# Varying a nanobody against an ArsR/SmtB family transcription factor

The target was a metalloregulator ArsR/SmtB family transcription factor from Saprospirales.

Target sequence: MAYTTDSLQFLERATETLRAAAHPIRLSIIGLLAEEGPRTVKHIHESLDIQQPVASHHLRIMKDKGIVDVERDGQNSRYGLRDKRFAGLLEIMRELI

Starting nanobody, numbered sequentially along the chain: QVQLQESGGGLVQPGGSLRLSCAASGRDFSRDSMSWFRQAPGKEREFVAVASPGGRSPFYADSVQGRFTVSRDDAKNTVYLQMNSLKPEDTAVYYCAIFEDDSDYDDIGYWGQGTQVTVSS

Predicted starting complex, target first:
């Protein structure tokens, strides 16, 4: 077997992160943030033509698993990809499917 | 202190109807969006409907469009979900949620404890 205990622990954490990205709205948000950089919830829900509670819900799932981070500026919060390489999920999927 | 209390859940046969209520307290919510989410066993919590403030048109998830109606009574700080033509796939815990309409914060929001809806023969 090629895996060690550390490899299994990594695979468990990677699965949690992948599950947090695995939704059409969340992938759309990742694509939007990869292209435009950090944006407010207002900008995100208007750009994707979804309701604010929907955008907020999906952003929370991704934030909890480290896909996006938030920077607060007074009453405004801007969400951005924690690492720009998260956009690579979409790039890889475009090549494979 | 803000509290959201859902009620009206229960067991119903396919094709039946239920009306859910969510009473909010602790402050005036007449300028906030009041919404419903649901979570079926083994699935992520998903959006159902939103009643926007100021008489703006409500919005529905595709899966419930035409069967569910959301409404609000701002004098009572209450949002309702009328569920008609219920299907087994509507079986879930239904949650009331309020997000402040004038805020971009995703951390500013309130959730109820949920009410179980079971659609089965």
């Amino acid at each position: 077997m090629a895996y060690t205990t550390d490899s299994l622990q990594f695979l468990e954490r990677a699965t949690e992160t992948l599950r947090a990205a695995a939704h059409p709205i969340r992938l759309s948000i990742i694509g939007l943030l990869a292209e435009e950089g950090p944006r407010t919830v207002k900008h995100i829900h208007e750009s994707l033509d979804i309701q604010q509670p929907v955008a907020s819900h999906h952003l929370r799932i991704m934030k909890d698993k480290g896909i996006v981070d938030v920077e607060r500026d007074g009453q405004n919060s801007r969400y951005g990809l924690r690492d720009k390489r998260f956009a690579g999920l979409l790039e890889i999927m475009r090549e494979l499917i | 202190q803000v509290q959201l209390q859902e009620s009206g859940g229960g067991l119903v046969q396919p094709g039946g109807s239920l009306r859910l209520s969510c009473a909010a307290s602790g402050r005036d919510f007449s300028r906030d969006s009041m919404s419903w989410f649901r979570q079926a066993p083994g699935k992520e919590r998903e959006f159902v409907a939103v009643a926007s403030p100021g008489g703006r048109s409500p919005f529905y998830a595709d899966s419930v469009q035409g069967r569910f109606t959301v409404s609000r009574d701002d004098a009572k700080n209450t949002v309702y979900l009328q569920m008609n033509s219920l299907k087994p796939e509507d079986t879930a815990v239904y949650y009331c949620a309020i997000f402040e309409d004038d805020s971009d914060y995703d951390d500013i929001g309130y959730w109820g404890q949920g009410t179980q809806v079971t659609v089965s023969s």

All structures and outcomes described here were computed rather than measured, and remain plausible but untested predictions.

## 1. p.Phe59Leu

The binder's CDR2 replacement p.Phe59Leu scored below the starting design. Neither molecule was placed reliably on the target, so contacts could not explain the difference. The starting design remained the template, the best design so far and the basis of the next variant.

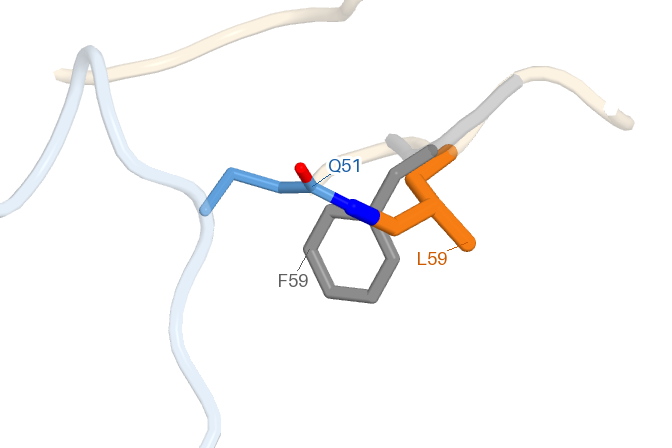
Binder p.Phe59Leu beside target Gln51, with the old side chain gray, the new one orange and the target residue blue. The close-ups each come from a single predicted structure, whose polar contacts are dashed; the text follows the consensus of the predictions, so the two can differ.

## 2. p.Ser35Lys/p.Asp104Glu/p.Asp106Glu

The calculation disfavored p.Ser35Lys/p.Asp104Glu/p.Asp106Glu. This variant added a positive charge to CDR1 and lengthened two acidic side chains in CDR3, but the binding mode stayed uncertain, leaving the decline unexplained.

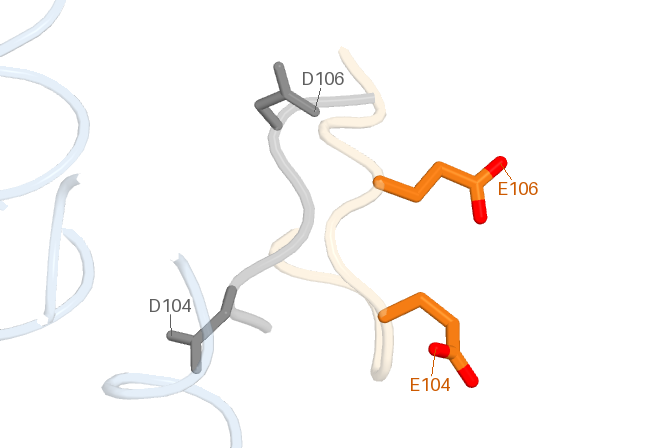
Binder p.Asp104Glu/p.Asp106Glu, with the old binder overlaid on the new pose and no target residue near enough to draw.

## 3. p.Asp107Ser

With p.Asp107Ser in CDR3, predicted affinity increased. The binder now took a defined position, with its Ser107 grazing target Val41, Gln52 and Ser56. A small, neutral hydroxyl group may have been easier to accommodate beside these uncharged residues than a carboxylate, which is costly to strip of water. This variant became the template.

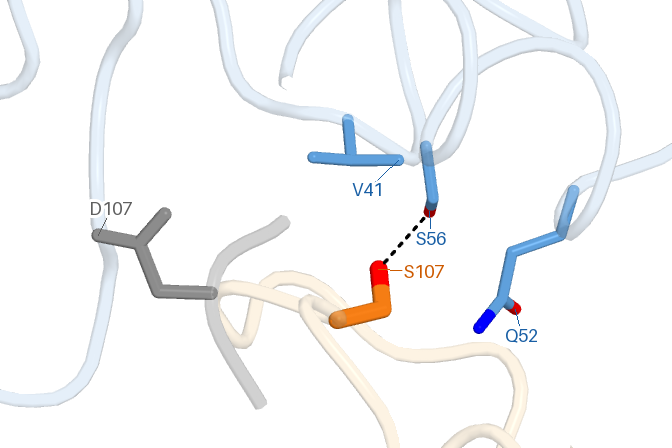
Binder p.Asp107Ser near target Val41, Gln52 and Ser56, with the old binder overlaid on the new pose.

## 4. p.Ser35Thr/p.Val50Trp/p.Asp104Gly

The variant p.Ser35Thr/p.Val50Trp/p.Asp104Gly came out far behind in the prediction. In the template, Ser35 rested on target Pro53, CDR2 Val50 on target Gln51 and Pro53, and Asp104 on target Thr40 and Asn76. The variant had no dependable placement. Crowding by tryptophan or loop flexibility from glycine could have contributed, but the effects were not separable.

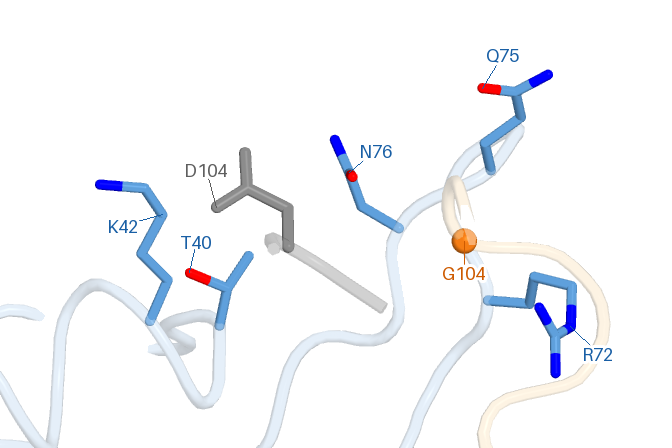
Binder p.Asp104Gly overlaid on the earlier pose, near target Thr40, Lys42 and Asn76.

## 5. p.Val50Gly/p.Phe99Tyr

Predicted affinity decreased with p.Val50Gly/p.Phe99Tyr, and the binding mode became uncertain. Glycine removed the side chain that had met target Gln51 and Pro53, while tyrosine added a hydroxyl to the CDR3 ring that had lain against target Pro53 and Ser56. Either could have disturbed the fit around the proline.

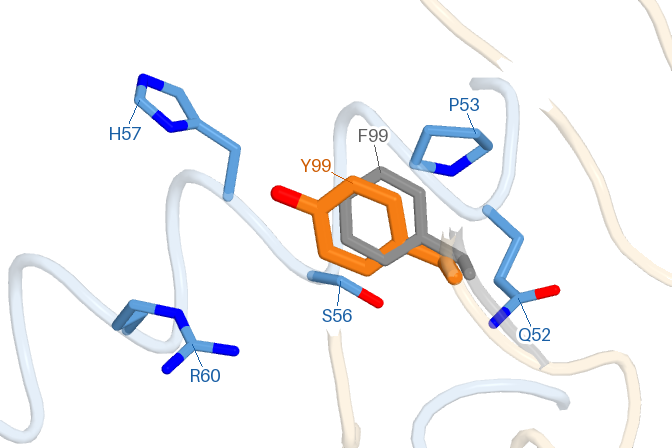
Binder p.Phe99Tyr with target Pro53, Ser56, His57 and Arg60.

## 6. p.Ser35Thr/p.Glu100Asp/p.Tyr105Ser

The combination p.Ser35Thr/p.Glu100Asp/p.Tyr105Ser was predicted to be very damaging. Binder Ser35 had touched target Pro53; in CDR3, Glu100 had made a backbone hydrogen bond to target Gln52, and Tyr105 had leaned on target Gln75. No trustworthy arrangement remained to show which replacement mattered.

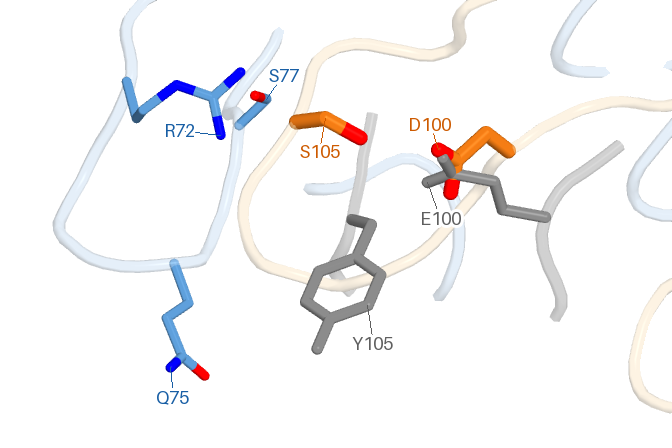
Binder p.Glu100Asp/p.Tyr105Ser overlaid on the earlier pose, with target Arg72, Gln75 and Ser77.

## 7. p.Ser103Asp

In CDR3, p.Ser103Asp was predicted to be tolerated, scoring about level with the template. Serine had no persistent partner, whereas aspartate brushed target Gln75 and Asn76. Meanwhile, binder Glu100 lost its backbone hydrogen bond to target Gln52, perhaps offsetting any gain. The template was kept.

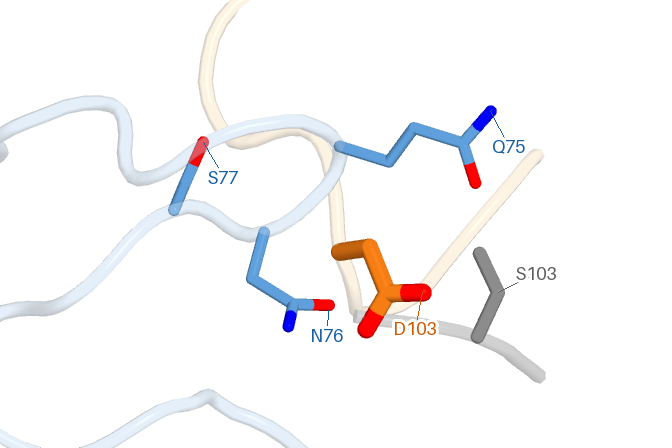
Binder p.Ser103Asp near target Gln75, Asn76 and Ser77, with the old binder overlaid on the new pose.

## 8. p.Ser33His/p.Tyr105Asn

The pair p.Ser33His/p.Tyr105Asn scored far above the template. In CDR1, Ser33 had made no lasting contact, but histidine hydrogen-bonded to target Gln52 and lay against both it and Pro53. Its ring offered extra reach, a flat surface and polar nitrogens, a plausible match for an amide beside a proline.

At binder position 105, tyrosine's packing against target Gln75 gave way to faint contact with target Gln75 and Ser77. This variant alone could not divide the credit, and both replacements entered the template.

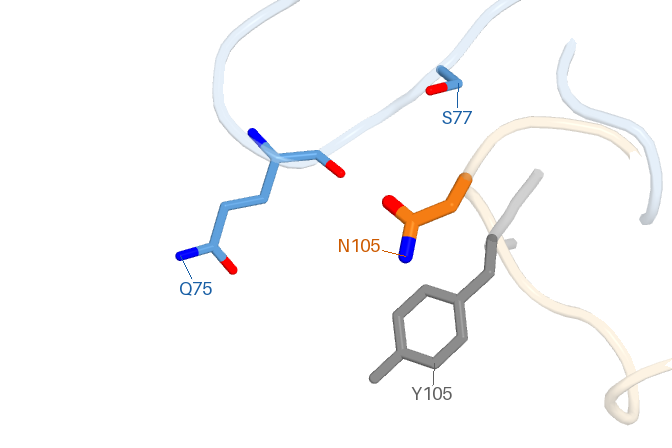
Binder p.Tyr105Asn beside target Gln75 and Ser77.

## 9. p.Phe59Tyr

The replacement p.Phe59Tyr was disfavored by the calculation. Both rings rested against target Gln51, so the contacts did not reveal why the added hydroxyl was unhelpful.

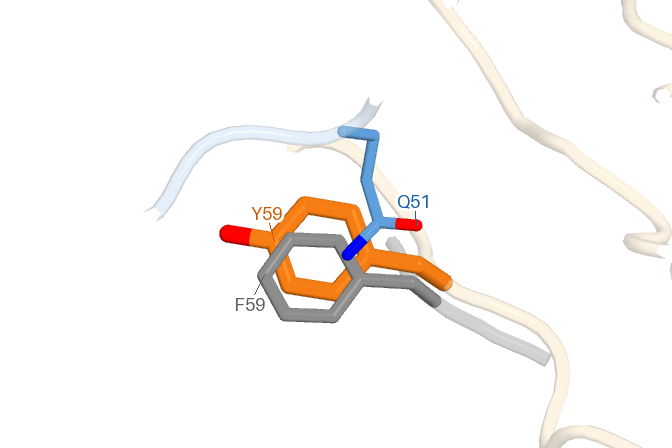
Binder p.Phe59Tyr beside target Gln51.

## 10. p.Val50Ile

Predicted affinity decreased sharply with p.Val50Ile. Isoleucine kept valine's contacts with target Gln51 and Pro53, but binder Ser35 and framework Phe37 both lost touch with that proline. The extra carbon may have held the target away from these neighbors, suggesting a closely fitted site where even a conservative replacement was costly.

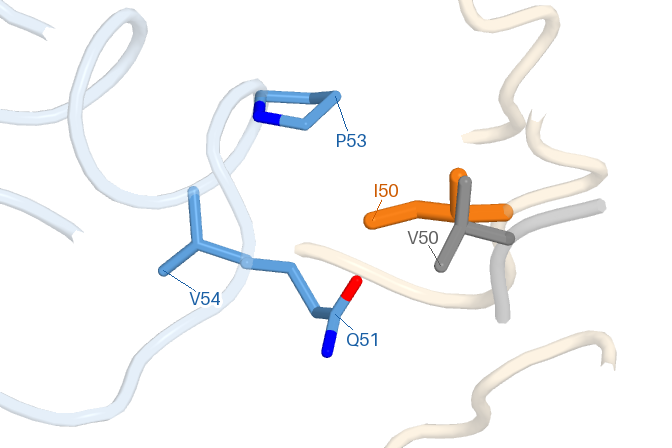
Binder p.Val50Ile with target Gln51, Pro53 and Val54.

## 11. p.His33Arg/p.Ser35Lys/p.Phe99Ile

The variant p.His33Arg/p.Ser35Lys/p.Phe99Ile scored far below the template. All three original side chains had met target Pro53, with the histidine also bonding to target Gln52 and the phenylalanine touching target Ser56. Afterward, the binder could not be positioned with confidence. Long, charged side chains and the loss of flat rings probably suited this patch poorly, though no single cause was isolated.

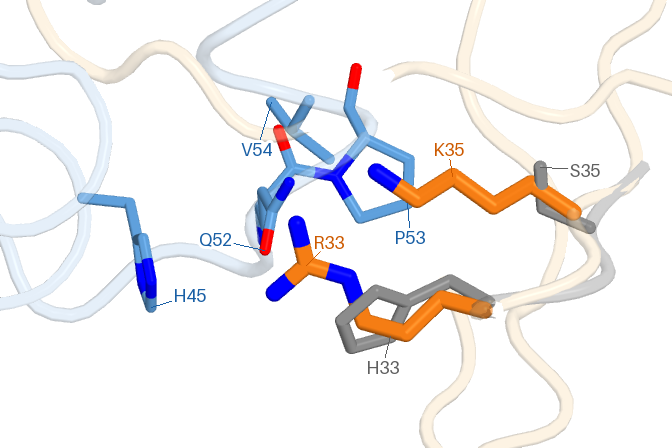
Binder p.His33Arg/p.Ser35Lys overlaid on the earlier pose, with target His45, Gln52, Pro53 and Val54.

## 12. p.Phe59Leu/p.Ser107Met

The calculation strongly disfavored p.Phe59Leu/p.Ser107Met. Leucine preserved the contact with target Gln51. Binder Ser107 had touched target Ser56 and made a backbone hydrogen bond to target Tyr79; methionine spread across target Ser56, Leu59, Arg60 and Tyr79 without that bond. Binder Ser35 also parted from target Pro53. Methionine's bulk may have shifted the interface, although leucine had already been unfavorable alone in the starting design.

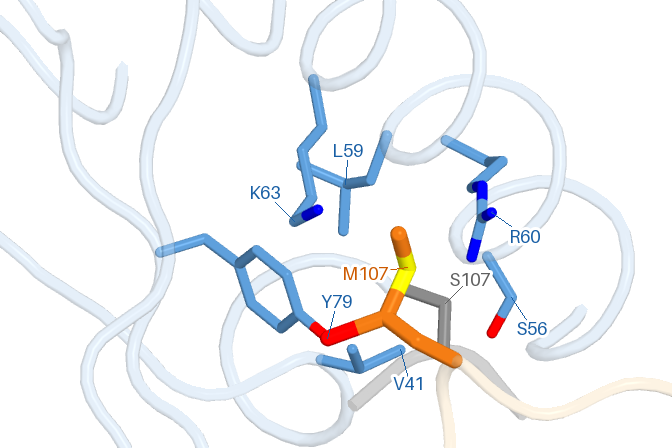
Binder p.Ser107Met among target Ser56, Leu59, Arg60 and Tyr79.

## 13. p.His33Ala

On its own, p.His33Ala was predicted to be highly damaging. Alanine touched target Gln51 but gave up the hydrogen bond to target Gln52 and the packing against Gln52 and Pro53. The backbone bond from binder Glu100 to target Gln52 also disappeared. This isolated the histidine's importance and suggested that it helped seat CDR3 as well.

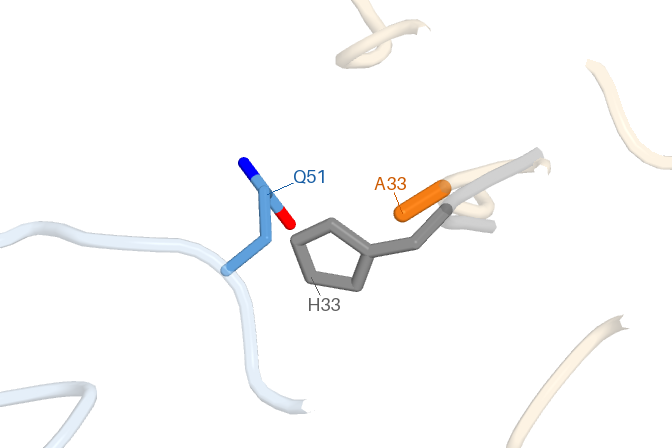
Binder p.His33Ala near target Gln51, with the old binder overlaid on the new pose.

## 14. p.Val50Gln

The prediction put p.Val50Gln far behind the template. Valine had fitted against target Gln51 and Pro53, whereas the longer, polar glutamine left no reliable binding mode. Together with the isoleucine result and the mixed variants carrying tryptophan or glycine, this pointed to a need for valine's compact, nonpolar shape.

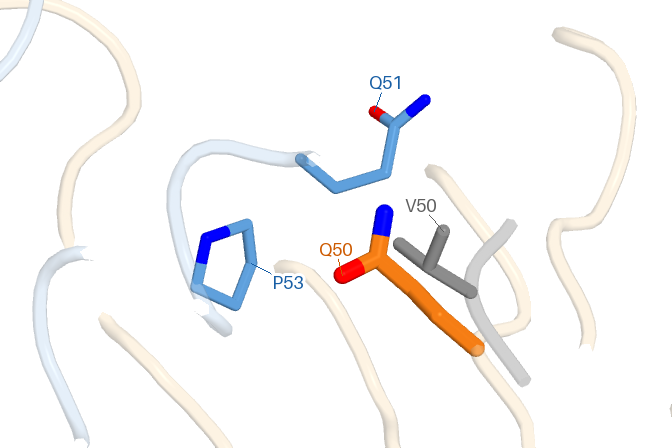
Binder p.Val50Gln with target Gln51 and Pro53.

## 15. p.Phe59Leu/p.Ser103Glu/p.Asp104Gly

With p.Phe59Leu/p.Ser103Glu/p.Asp104Gly, predicted affinity decreased greatly. Leucine still met target Gln51, and binder position 103 traded a glancing contact with target Gln52 for similar ones with target Lys42 and Asn76. Binder Asp104 had formed backbone hydrogen bonds with target Ser77, but glycine only skimmed target Gln75, Asn76 and Ser77. Its flexibility may have loosened the pairing with this strand, although the other replacements could share responsibility.

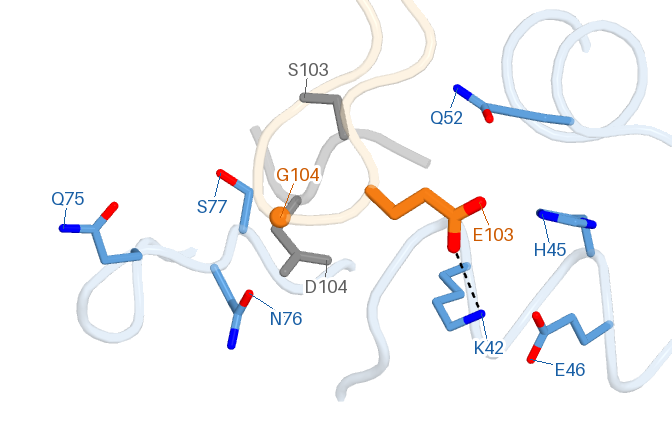
Binder p.Ser103Glu/p.Asp104Gly with target Lys42, Gln52, Gln75, Asn76 and Ser77.

## 16. p.Ser35Thr/p.Phe59Lys/p.Asp102Asn

The variant p.Ser35Thr/p.Phe59Lys/p.Asp102Asn came out ahead in the prediction. Threonine maintained the packing against target Pro53, and lysine that against target Gln51. In CDR3, Asp102 had formed a salt bridge with target Lys42 and a hydrogen bond to target His45, but sat near the like charge of target Glu46. Asparagine retained only the backbone hydrogen bond to target Gln52.

Relief of repulsion may have outweighed the lost bonds, or the gain may have come from the other positions. All three replacements entered the template, including the threonine previously seen only in strongly disfavored combinations.

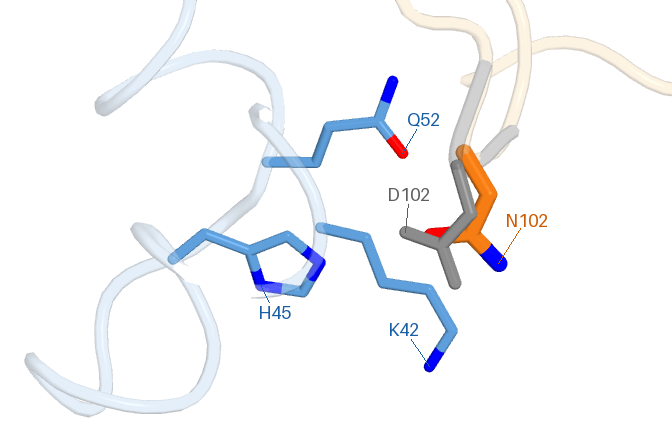
Binder p.Asp102Asn with target Lys42, His45 and Gln52.

## 17. p.Lys59Phe/p.Ser107Asp

The double reversion p.Lys59Phe/p.Ser107Asp scored below the template. Phenylalanine, like lysine, met target Gln51. Aspartate kept serine's contact with target Ser56 and hydrogen bond to target Tyr79, and added packing against that tyrosine. Binder Asn102 gained a hydrogen bond to target His45, but binder Asp106 lost its salt bridge with target Lys63 and its hydrogen bond to target Tyr79. An adjacent negative charge may have displaced Asp106, consistent with serine's advantage in variant 3, though position 59 could also have contributed.

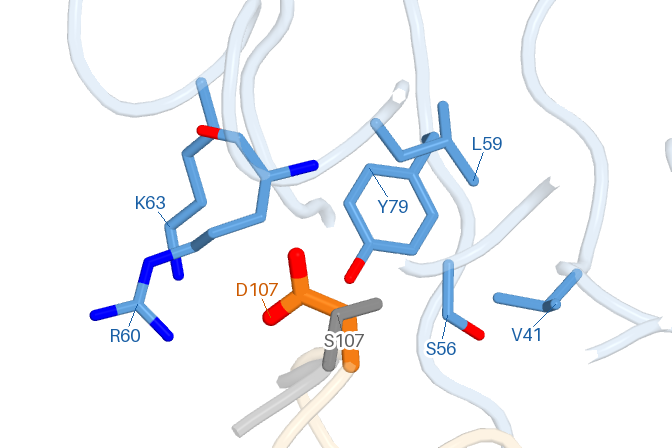
Binder p.Ser107Asp with target Ser56, Lys63 and Tyr79.

## The final design and the target's preferences

Variant 16 was the best overall, scoring far above the start with a moderately confident predicted interface. It carried p.Ser33His/p.Ser35Thr/p.Phe59Lys/p.Asp102Asn/p.Tyr105Asn/p.Asp107Ser.

Final sequence: QVQLQESGGGLVQPGGSLRLSCAASGRDFSRDHMTWFRQAPGKEREFVAVASPGGRSPKYADSVQGRFTVSRDDAKNTVYLQMNSLKPEDTAVYYCAIFEDNSDNDSIGYWGQGTQVTVSS

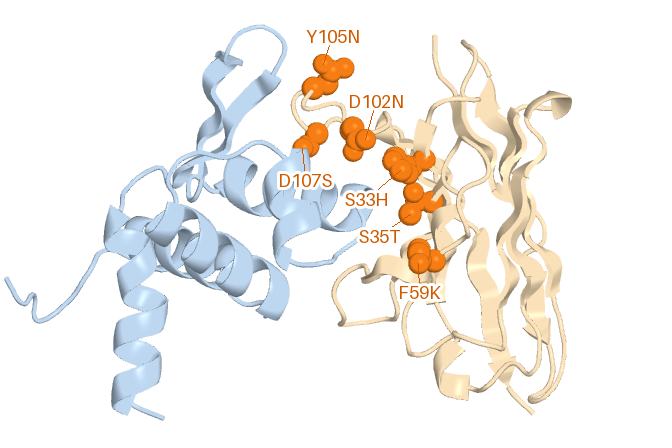
The final complex, with the target pale blue, the binder pale orange and side chains that differ from the start as orange spheres.

The predictions favored a close fit around target Gln51, Gln52 and Pro53. On the binder, the clearest preferences were histidine at 33, for packing and hydrogen bonding, and compact valine at 50. Small serine or threonine at 35, aromatic Phe99 and Lys59 completed this patch, with less direct support. Framework residues, never varied, extended it: Phe37 and Arg45 met target His57, Phe47 met target Val54, and Glu44 formed a salt bridge with target Arg26.

In CDR3, the favored arrangement kept backbone hydrogen bonds from Glu100 and Asn102 to target Gln52, and from Asp104 to target Ser77. Acidic Asp106 paired with target Lys63 and Tyr79, beside a small, neutral serine at binder position 107.

The predictions argued against shrinking binder His33, replacing Val50, or using leucine or tyrosine at 59 or aspartate at 107. Lysine at 35, glycine at 104 and methionine at 107 were suspect, having appeared only in disfavored combinations. Overall, the calculation did not reward added contacts that came at the expense of packing around target Pro53 or established hydrogen bonds to target Gln52 and Tyr79.